# Nanobody substitutions against Q9FT69

A leucine on a loop of the target, UniProt Q9FT69, sits against both CDR1 and CDR2 of the starting nanobody. Nearby, CDR3 reaches across a target strand and shares a target helix with the nanobody's framework. All structures here are modeled, and their effects on binding are estimates that no experiment has tested.

Target sequence: LSTWVAHKDCLVLAATGSGKSLCFQIPALLTGKVVVVISPLISLMHDQCLKLSRHKVSACFLGSGQLDNCIEEKAMQGMYQIIYVCPETVVRLIKPLQKLAKTHGIALFAIDEAHCVSKWGHDFRPHYRKLSVLRENFCASNLEFLEYDVPIMALTATATVNVQEDILESLHLSKET

Starting binder: QLQLVETGGGLVKPGGSLRLSCVVSGFTFSSYNMAWVRQAPGKELEWVSNIDPSGGTIMYKDSVKGRFTISTDNAKNTLYLQMSSLKPEDTAVYYCARYSEDWNRELFDYWGQGTQVTVSS

Co-folded model of the target and the binder:
């Protein structure tokens, strides 16, 4: 948590069930800014939204086959504090998300199941390798209204050293974990 | 008055089948997205499947895909979950739920009371 306060990227290595989702949920609650969470599976995103709903935290998920197109429009207007998105969807939404960062602020991008970026891992997903566009499109040098780069938090429960290095390299993150 | 009533649960052996029904009253069924959500003993609520009755969008949790089929009968205001090839890990209370229109304050705005499914030899 202290890393995002210093406006730095981080890699979180935490066992399943250890509360790693709090690492990105707490910044949303503390700042009032939006947190965008990239997740590989609709079922994972759906269960997280259900859990947050029971705790009265506004959240949504966006992905292929979305039940209601107006949810995406409302999300880009800042209605939800936490937005879960599939990797391919976040790439499509870069420009609307830049507008959202300007109007409401984005506290961080969380890349959940970050091991999916690595071919060395057991759950490689090719769309995860495209997520380096987040660094490129949400840095202070490219967006004049930003004082600092939007931090990127990568999270995984299972990562060998090779997978960790691939995560850092593929997502253009600093090696301060 | 709004009601969601689940039926069809019971005890079944592994490999068996059950069909759950959820009869809806008090709202226009064809206007709302619906879901099945389950809770196993000692575990958190888990989304199983959802359906858009008007648009035909259907999604399943990966672990039930190919074994469970969600469907609706709009004339009867009824949501179904056909379960086959049941496994002990499918043991849970199964709820039908209606998605809220806004998702802002809650994901599901109405829930049934649940029906118990037990898969045991």
């Amino acid at each position: 948590l202290s890393t995002w306060v210093a406006h730095k990227d981080c890699l979180v290595l935490a066992a399943t069930g250890s509360g790693k989702s709090l690492c990105f949920q707490i910044p949303a609650l503390l700042t009032g800014k939006v947190v965008v969470v990239i997740s590989p599976l609709i079922s994972l995103m759906h269960d997280q939204c259900l859990k947050l709903s029971r705790h009265k935290v506004s959240a949504c998920f966006l992905g292929s086959g979305q039940l209601d197109n107006c949810i995406e429009e409302k999300a880009m207007q800042g209605m939800y504090q936490i937005i879960y998105v599939c990797p391919e969807t976040v790439v499509r939404l870069i420009k609307p998300l830049q507008k959202l960062a300007k109007t409401h602020g984005i506290a961080l991008f969380a890349i959940d199941e970050a091991h999916c970026v690595s071919k060395w891992g057991h759950d490689f997903r090719p769309h995860y390798r495209k997520l380096s566009v987040l660094r490129e499109n949400f840095c202070a040098s490219n967006l004049e209204f930003l004082e600092y780069d939007v931090p990127i938090m990568a999270l995984t429960a299972t990562a060998t050293v090779n997978v960790q290095e691939d995560i850092l390299e593929s997502l253009h993150l600093s090696k301060e974990t | 008055q709004l009601q969601l009533v689940e039926t069809g649960g019971g005890l079944v052996k592994p490999g068996g089948s059950l069909r759950l029904s959820c009869v809806v009253s008090g709202f226009t069924f064809s206007s709302y997205n619906m879901a099945w959500v389950r809770q196993a003993p000692g575990k958190e609520l888990e989304w199983v499947s959802n359906i858009d009755p008007s648009g035909g969008t259907i999604m399943y949790k990966d672990s039930v895909k190919g074994r469970f089929t969600i469907s609706t009968d709009n004339a009867k205001n009824t949501l179904y979950l056909q379960m086959s090839s049941l496994k002990p890990e499918d043991t849970a209370v199964y709820y039908c739920a209606r998605y809220s229109e806004d998702w802002n304050r809650e994901l599901f705005d109405y829930w049934g009371q649940g029906t118990q499914v037990t898969v045991s030899s």

Numbering runs sequentially along each chain, without an antibody scheme. Every substitution is in the binder, and each trial is compared with the reference, the best design up to that point.

## N33V and W103V

Q: Is the N33V, W103V variant worth pursuing for binding?

A: No, it is predicted to bind worse. In the reference, N33 in CDR1 rests on target L67, while W103 in CDR3 lies against target C60, F61, I71 and Y80. The variant has no reliable pose. Valine probably cannot cover the surface that tryptophan does, though either substitution could be responsible.

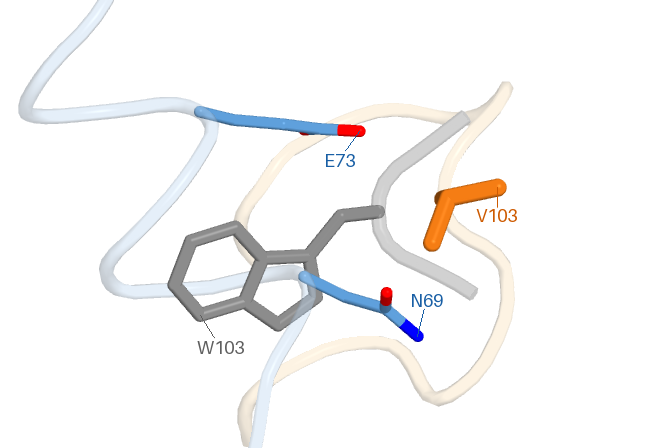
W103V near target N69 and E73, with the old binder laid onto the new pose, the old side chain gray, the new one orange and target residues blue. The close-ups each come from a single predicted structure, whose polar contacts are dashed; the text follows the consensus of the predictions, so the two can differ.

## N104S

Q: Assuming the N104S variant were built, would it beat the reference at binding the target?

A: Probably not; they are predicted to be about even, so the reference stays. N104 in CDR3 leans on target M79, whereas the shorter serine only grazes target S58 and Y80. Binder W103 also loses contact with target Y80, at little apparent cost.

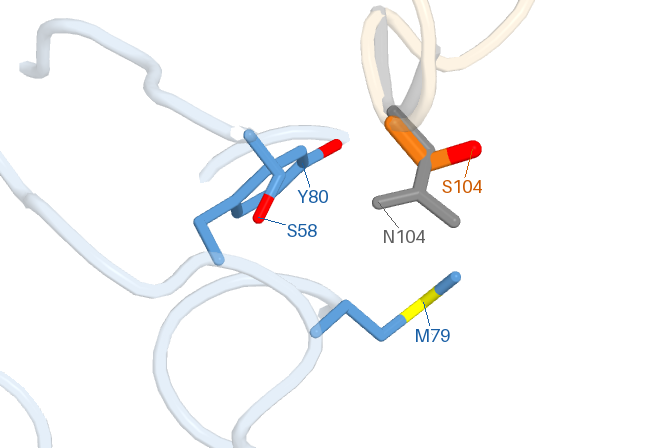
N104S with target S58, M79 and Y80.

## N104T and E106T

Q: Any binding penalty from N104T with E106T?

A: None; a slight bonus is predicted, and both substitutions enter the reference. In CDR3, T104 keeps the contact with target M79 and adds Y80, perhaps through its methyl group. Binder position 106 only brushes target S53 before and after, and binder D102 loses a backbone hydrogen bond to target Y80. This trial cannot divide the credit.

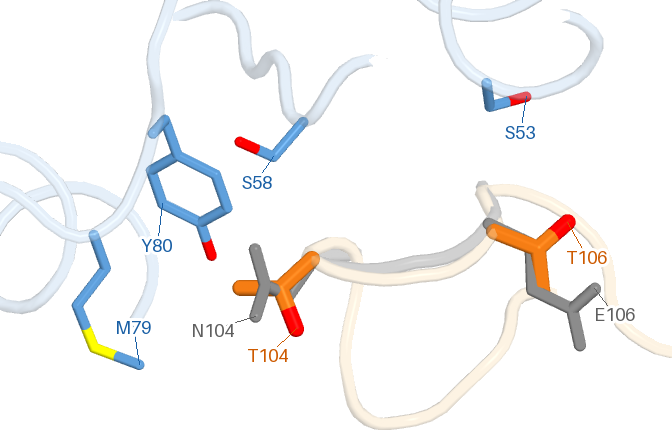
N104T and E106T with target S53, S58, M79 and Y80.

## T106E and F108M

Q: Do T106E and F108M improve complementarity with the target?

A: No, predicted binding worsens. F108 in CDR3 sits against H46 and L50 of the target helix, while binder T106 skims target S53. The variant cannot be placed with confidence. A flat ring may suit this helix better than flexible methionine, but the restored glutamate could also contribute.

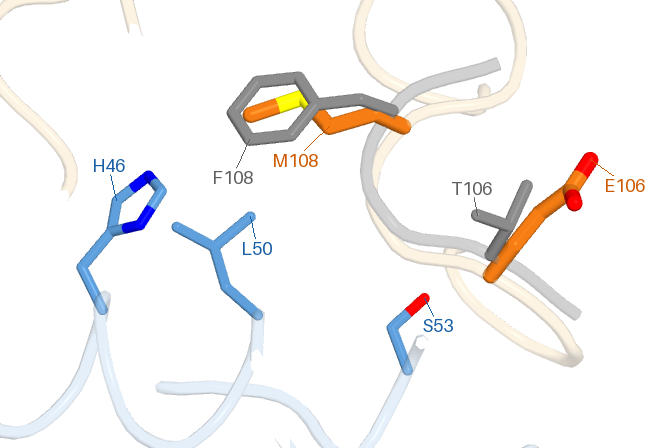
F108M and T106E with target H46, L50 and S53.

## I51N and T106E

Q: Is the I51N, T106E variant worth pursuing?

A: No, it is expected to bind far worse. I51 in CDR2 hardly reaches target L67, and T106 is just as marginal at target S53. These contacts do not explain the loss, and the variant offers no dependable pose. A polar residue at 51 might disturb the nanobody's own packing.

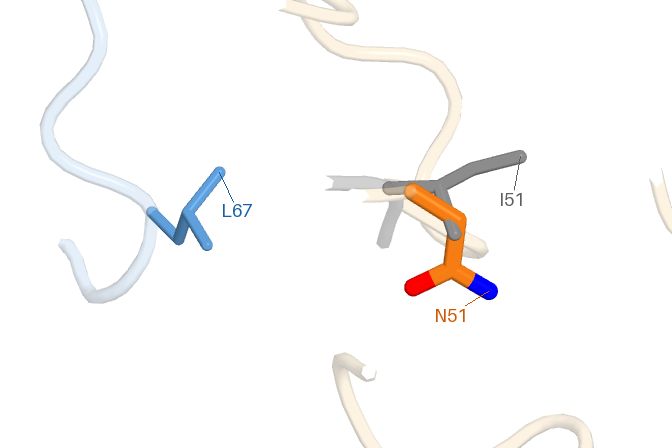
I51N with target L67.

## W103F and T106E

Q: If the W103F, T106E variant were built, would it outbind the reference?

A: Probably not; it is predicted to fall short. In the reference, W103 spans target C60, F61, Q66, I71 and Y80, while T106 makes little contact. The new contacts are uncertain. Phenylalanine is still aromatic but may be too small for this patch, although it is not the only change.

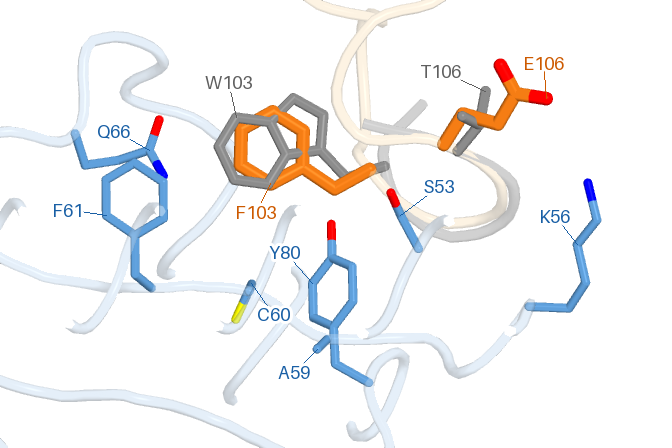
W103F and T106E with target S53, K56, A59, C60, F61, Q66 and Y80.

## T104N

Q: Any binding penalty from T104N?

A: Yes, a large one is predicted. T104 touches target M79 and Y80, and restoring the more polar asparagine leaves no trustworthy pose. Threonine thus appears to matter when binder T106 is present. The contacts do not explain why this loss so exceeds the slight gain from introducing both threonines.

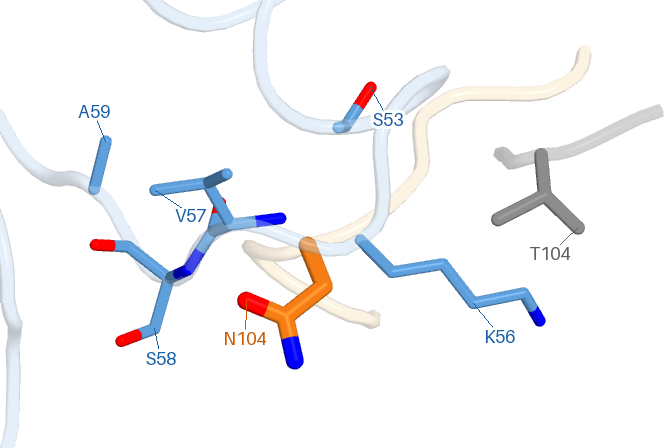
T104N near target S53, K56, V57, S58 and A59, with the old binder laid onto the new pose.

## W103F

Q: Does W103F alone improve the fit to the target?

A: No, computed binding becomes far worse. The broad contact of W103 with target C60, F61, Q66, I71 and Y80 gives way to an uncertain pose. With the substitution isolated, the likely lesson is that this largely hydrophobic patch needs tryptophan's larger double ring.

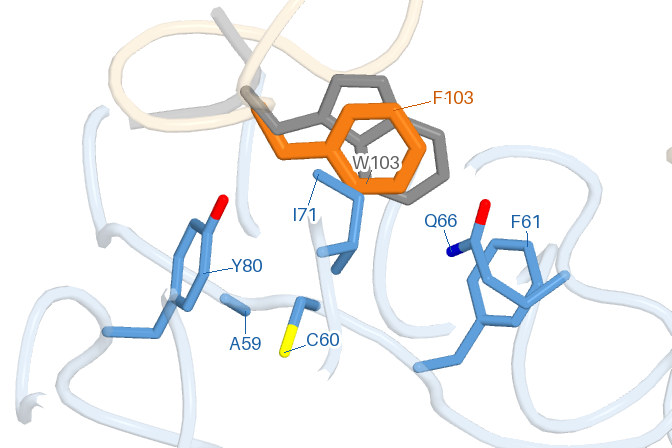
W103F with target A59, C60, F61, Q66, I71 and Y80.

## M59W

Q: Is the M59W variant worth pursuing for binding?

A: Yes, it is predicted to bind better and becomes the reference. M59 in CDR2 meets only target G65, whereas tryptophan covers target I42, S64, G65 and L67. Binder N50 also gains a hydrogen bond to the backbone of target G65. Glycine leaves the loop backbone accessible, which plausibly suits a broad, flat ring.

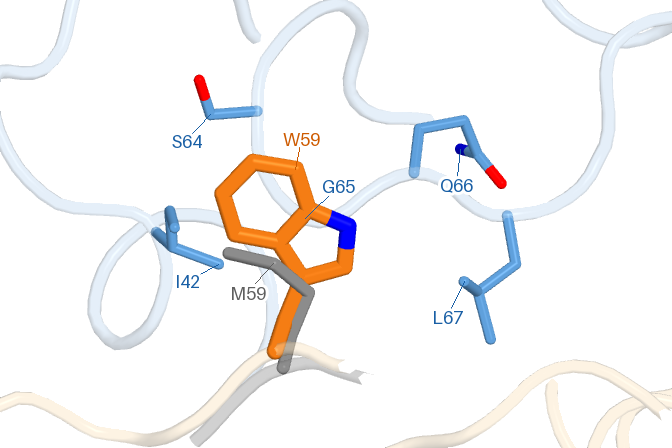
M59W with target I42, S64, G65, Q66 and L67.

## N33Q

Q: Assuming the N33Q variant were built, would it beat the reference?

A: Probably not; its predicted binding falls far short. Glutamine keeps the contact with target L67 and adds a hydrogen bond to its backbone, and binder D52 settles against the same leucine. However, binder N50 loses its bond to target G65, and binder W103 parts from target Q66. The longer side chain may gain its bond by shifting the surrounding fit.

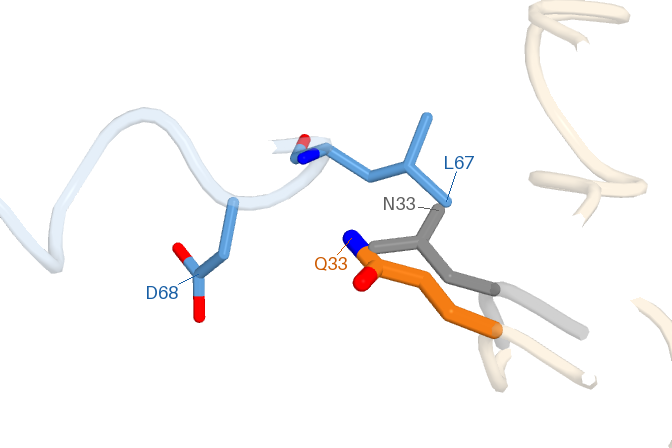
N33Q with target L67 and D68.

## D52M and W103R

Q: Any binding penalty from D52M with W103R?

A: Yes, the predicted penalty is large. M52 in CDR2 presses on target L67, which aspartate only grazed. R103 hydrogen-bonds to target S58 and the M79 backbone and lies against M79 and Y80, but gives up C60, F61, Q66 and I71. Binder R105 gains contacts with target K56 and S58, while binder T104 loses target Y80 and binder F108 loses target H46. The new polar bonds seem a poor exchange for the lost packing, though neither substitution is isolated.

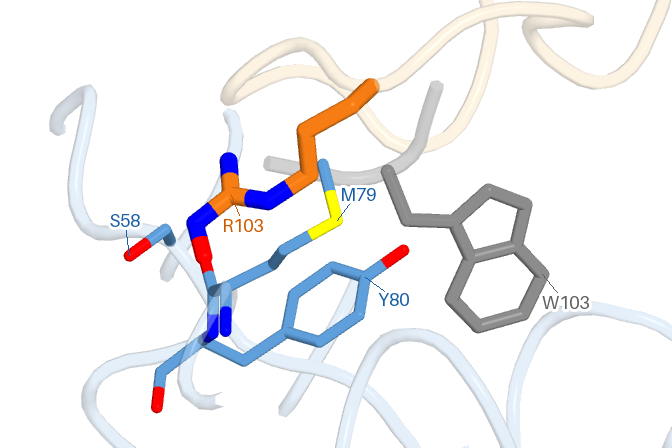
W103R near target S58, M79 and Y80, with the old binder laid onto the new pose.

## N33M, D52I and T106L

Q: Do N33M, D52I and T106L improve complementarity at the interface?

A: No, modeled binding is far worse. In the reference, N33 rests on target L67, D52 skirts that leucine and T106 brushes target S53. The more hydrophobic variant yields no convincing pose, so the cause is unclear. Simply adding nonpolar side chains near a leucine is apparently not enough.

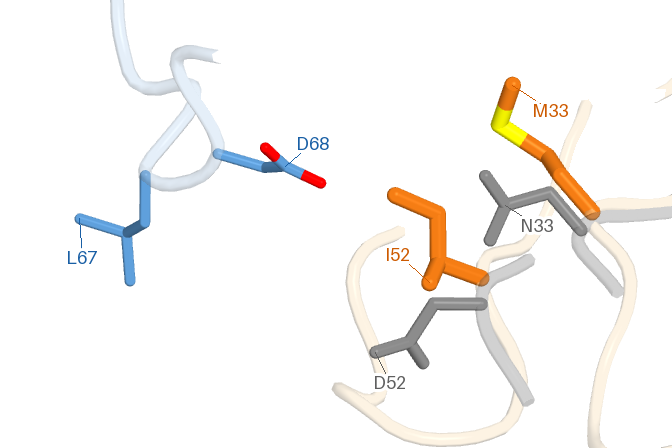
N33M and D52I with target L67 and D68.

## D52N, T57R and L107M

Q: Is the D52N, T57R, L107M variant worth pursuing?

A: Yes, it is predicted to bind better, and all three substitutions join the reference. In CDR2, R57 keeps threonine's contact with target L67 and adds hydrogen bonds to target N69 and the Q66 backbone. In CDR3, L107 touched target L50, while M107 also reaches H46, C49 and F61 and makes a backbone hydrogen bond to S53. Binder N52 still only grazes target L67, but removes a negative charge near a loop carrying target D68. Any of these could help.

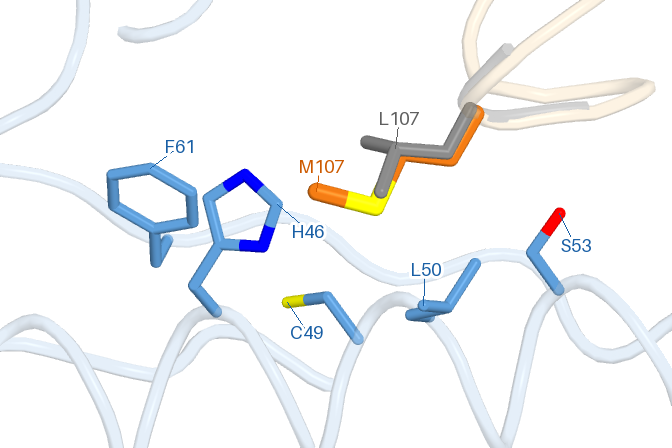
L107M with target H46, C49, L50, S53 and F61.

## N33D, N52D and M107L

Q: If the N33D, N52D, M107L variant were built, would it outbind the reference?

A: Probably not; it is expected to fall far short. Binder N33 and N52 lie by target L67, and M107 bridges the target helix and F61. No reliable pose shows what replaces these contacts. The aspartates might repel target D68, and branched leucine may lack methionine's reach, but the effects cannot be separated.

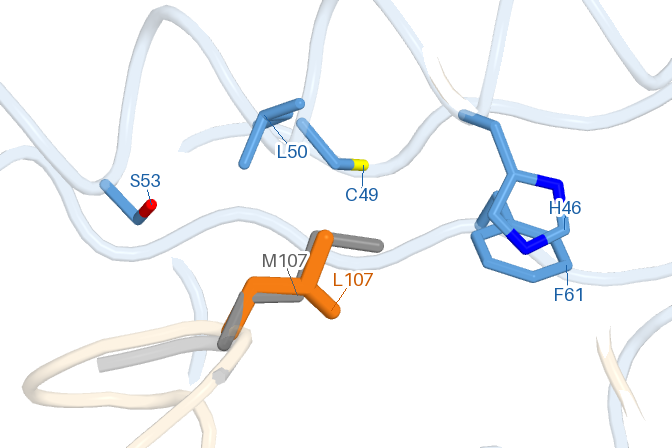
M107L with target H46, C49, L50, S53 and F61.

## N52D, W59E and M107L

Q: Any binding penalty from N52D, W59E and M107L together?

A: Yes, a heavy one is predicted. Besides reverting binder positions 52 and 107, this variant replaces the ring covering target I42, S64 and G65 with a charged side chain. Its placement is uncertain. Losing that cover is a plausible cause, though the reversions may share the blame.

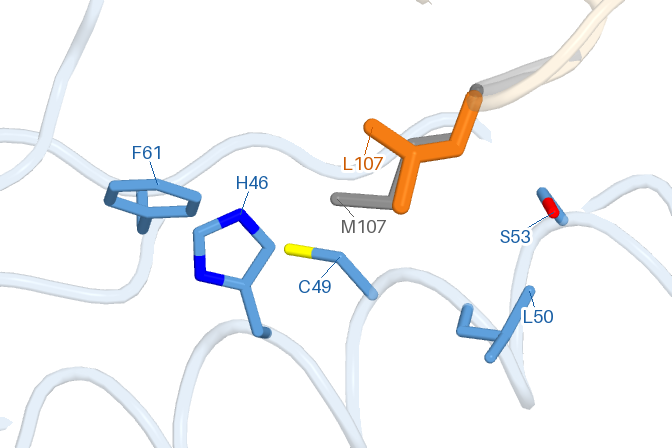
M107L in this variant, with target H46, C49, L50, S53 and F61.

## What this target wants from a binder

The best design overall carries D52N, T57R, M59W, N104T, E106T and L107M. It is predicted to bind far better than the start, with moderate confidence in the modeled interface.

Final binder: QLQLVETGGGLVKPGGSLRLSCVVSGFTFSSYNMAWVRQAPGKELEWVSNINPSGGRIWYKDSVKGRFTISTDNAKNTLYLQMSSLKPEDTAVYYCARYSEDWTRTMFDYWGQGTQVTVSS

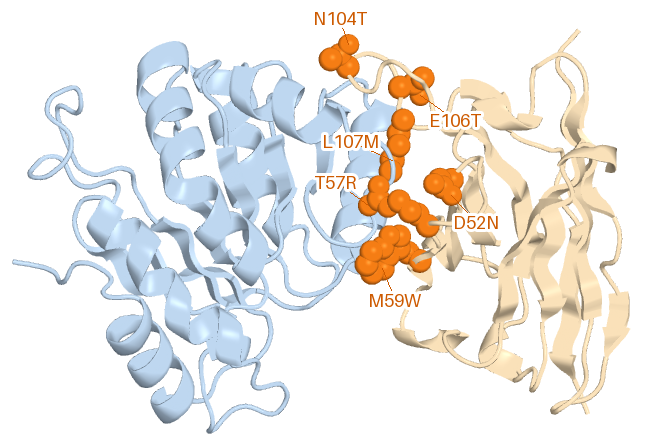
The whole final complex, with the target pale blue, the binder pale orange and side chains that differ from the start as orange spheres.

Over target C60, F61, I71 and Y80, the predictions favor tryptophan at binder position 103, with threonine at 104 beside target M79 and Y80. Along the target helix they favor hydrophobic M107 and F108, although these were varied only in combination. Binder Y99 and T106 add hydrogen bonds to target H46 and S53. Framework L45, W47 and W111 also line this helix, and binder E44 forms a salt bridge with target K51, but these framework positions were never varied.

At the target loop around L67, the predictions favor a broad ring at binder position 59 and compact, neutral asparagine at 33. With less certain individual credit, they also favor neutral N52, hydrophobic I51 and the long hydrogen-bond donor R57.

They disfavor shrinking W103, lengthening N33, combinations that put acidic side chains by the target loop, and new hydrogen bonds gained at the expense of existing packing.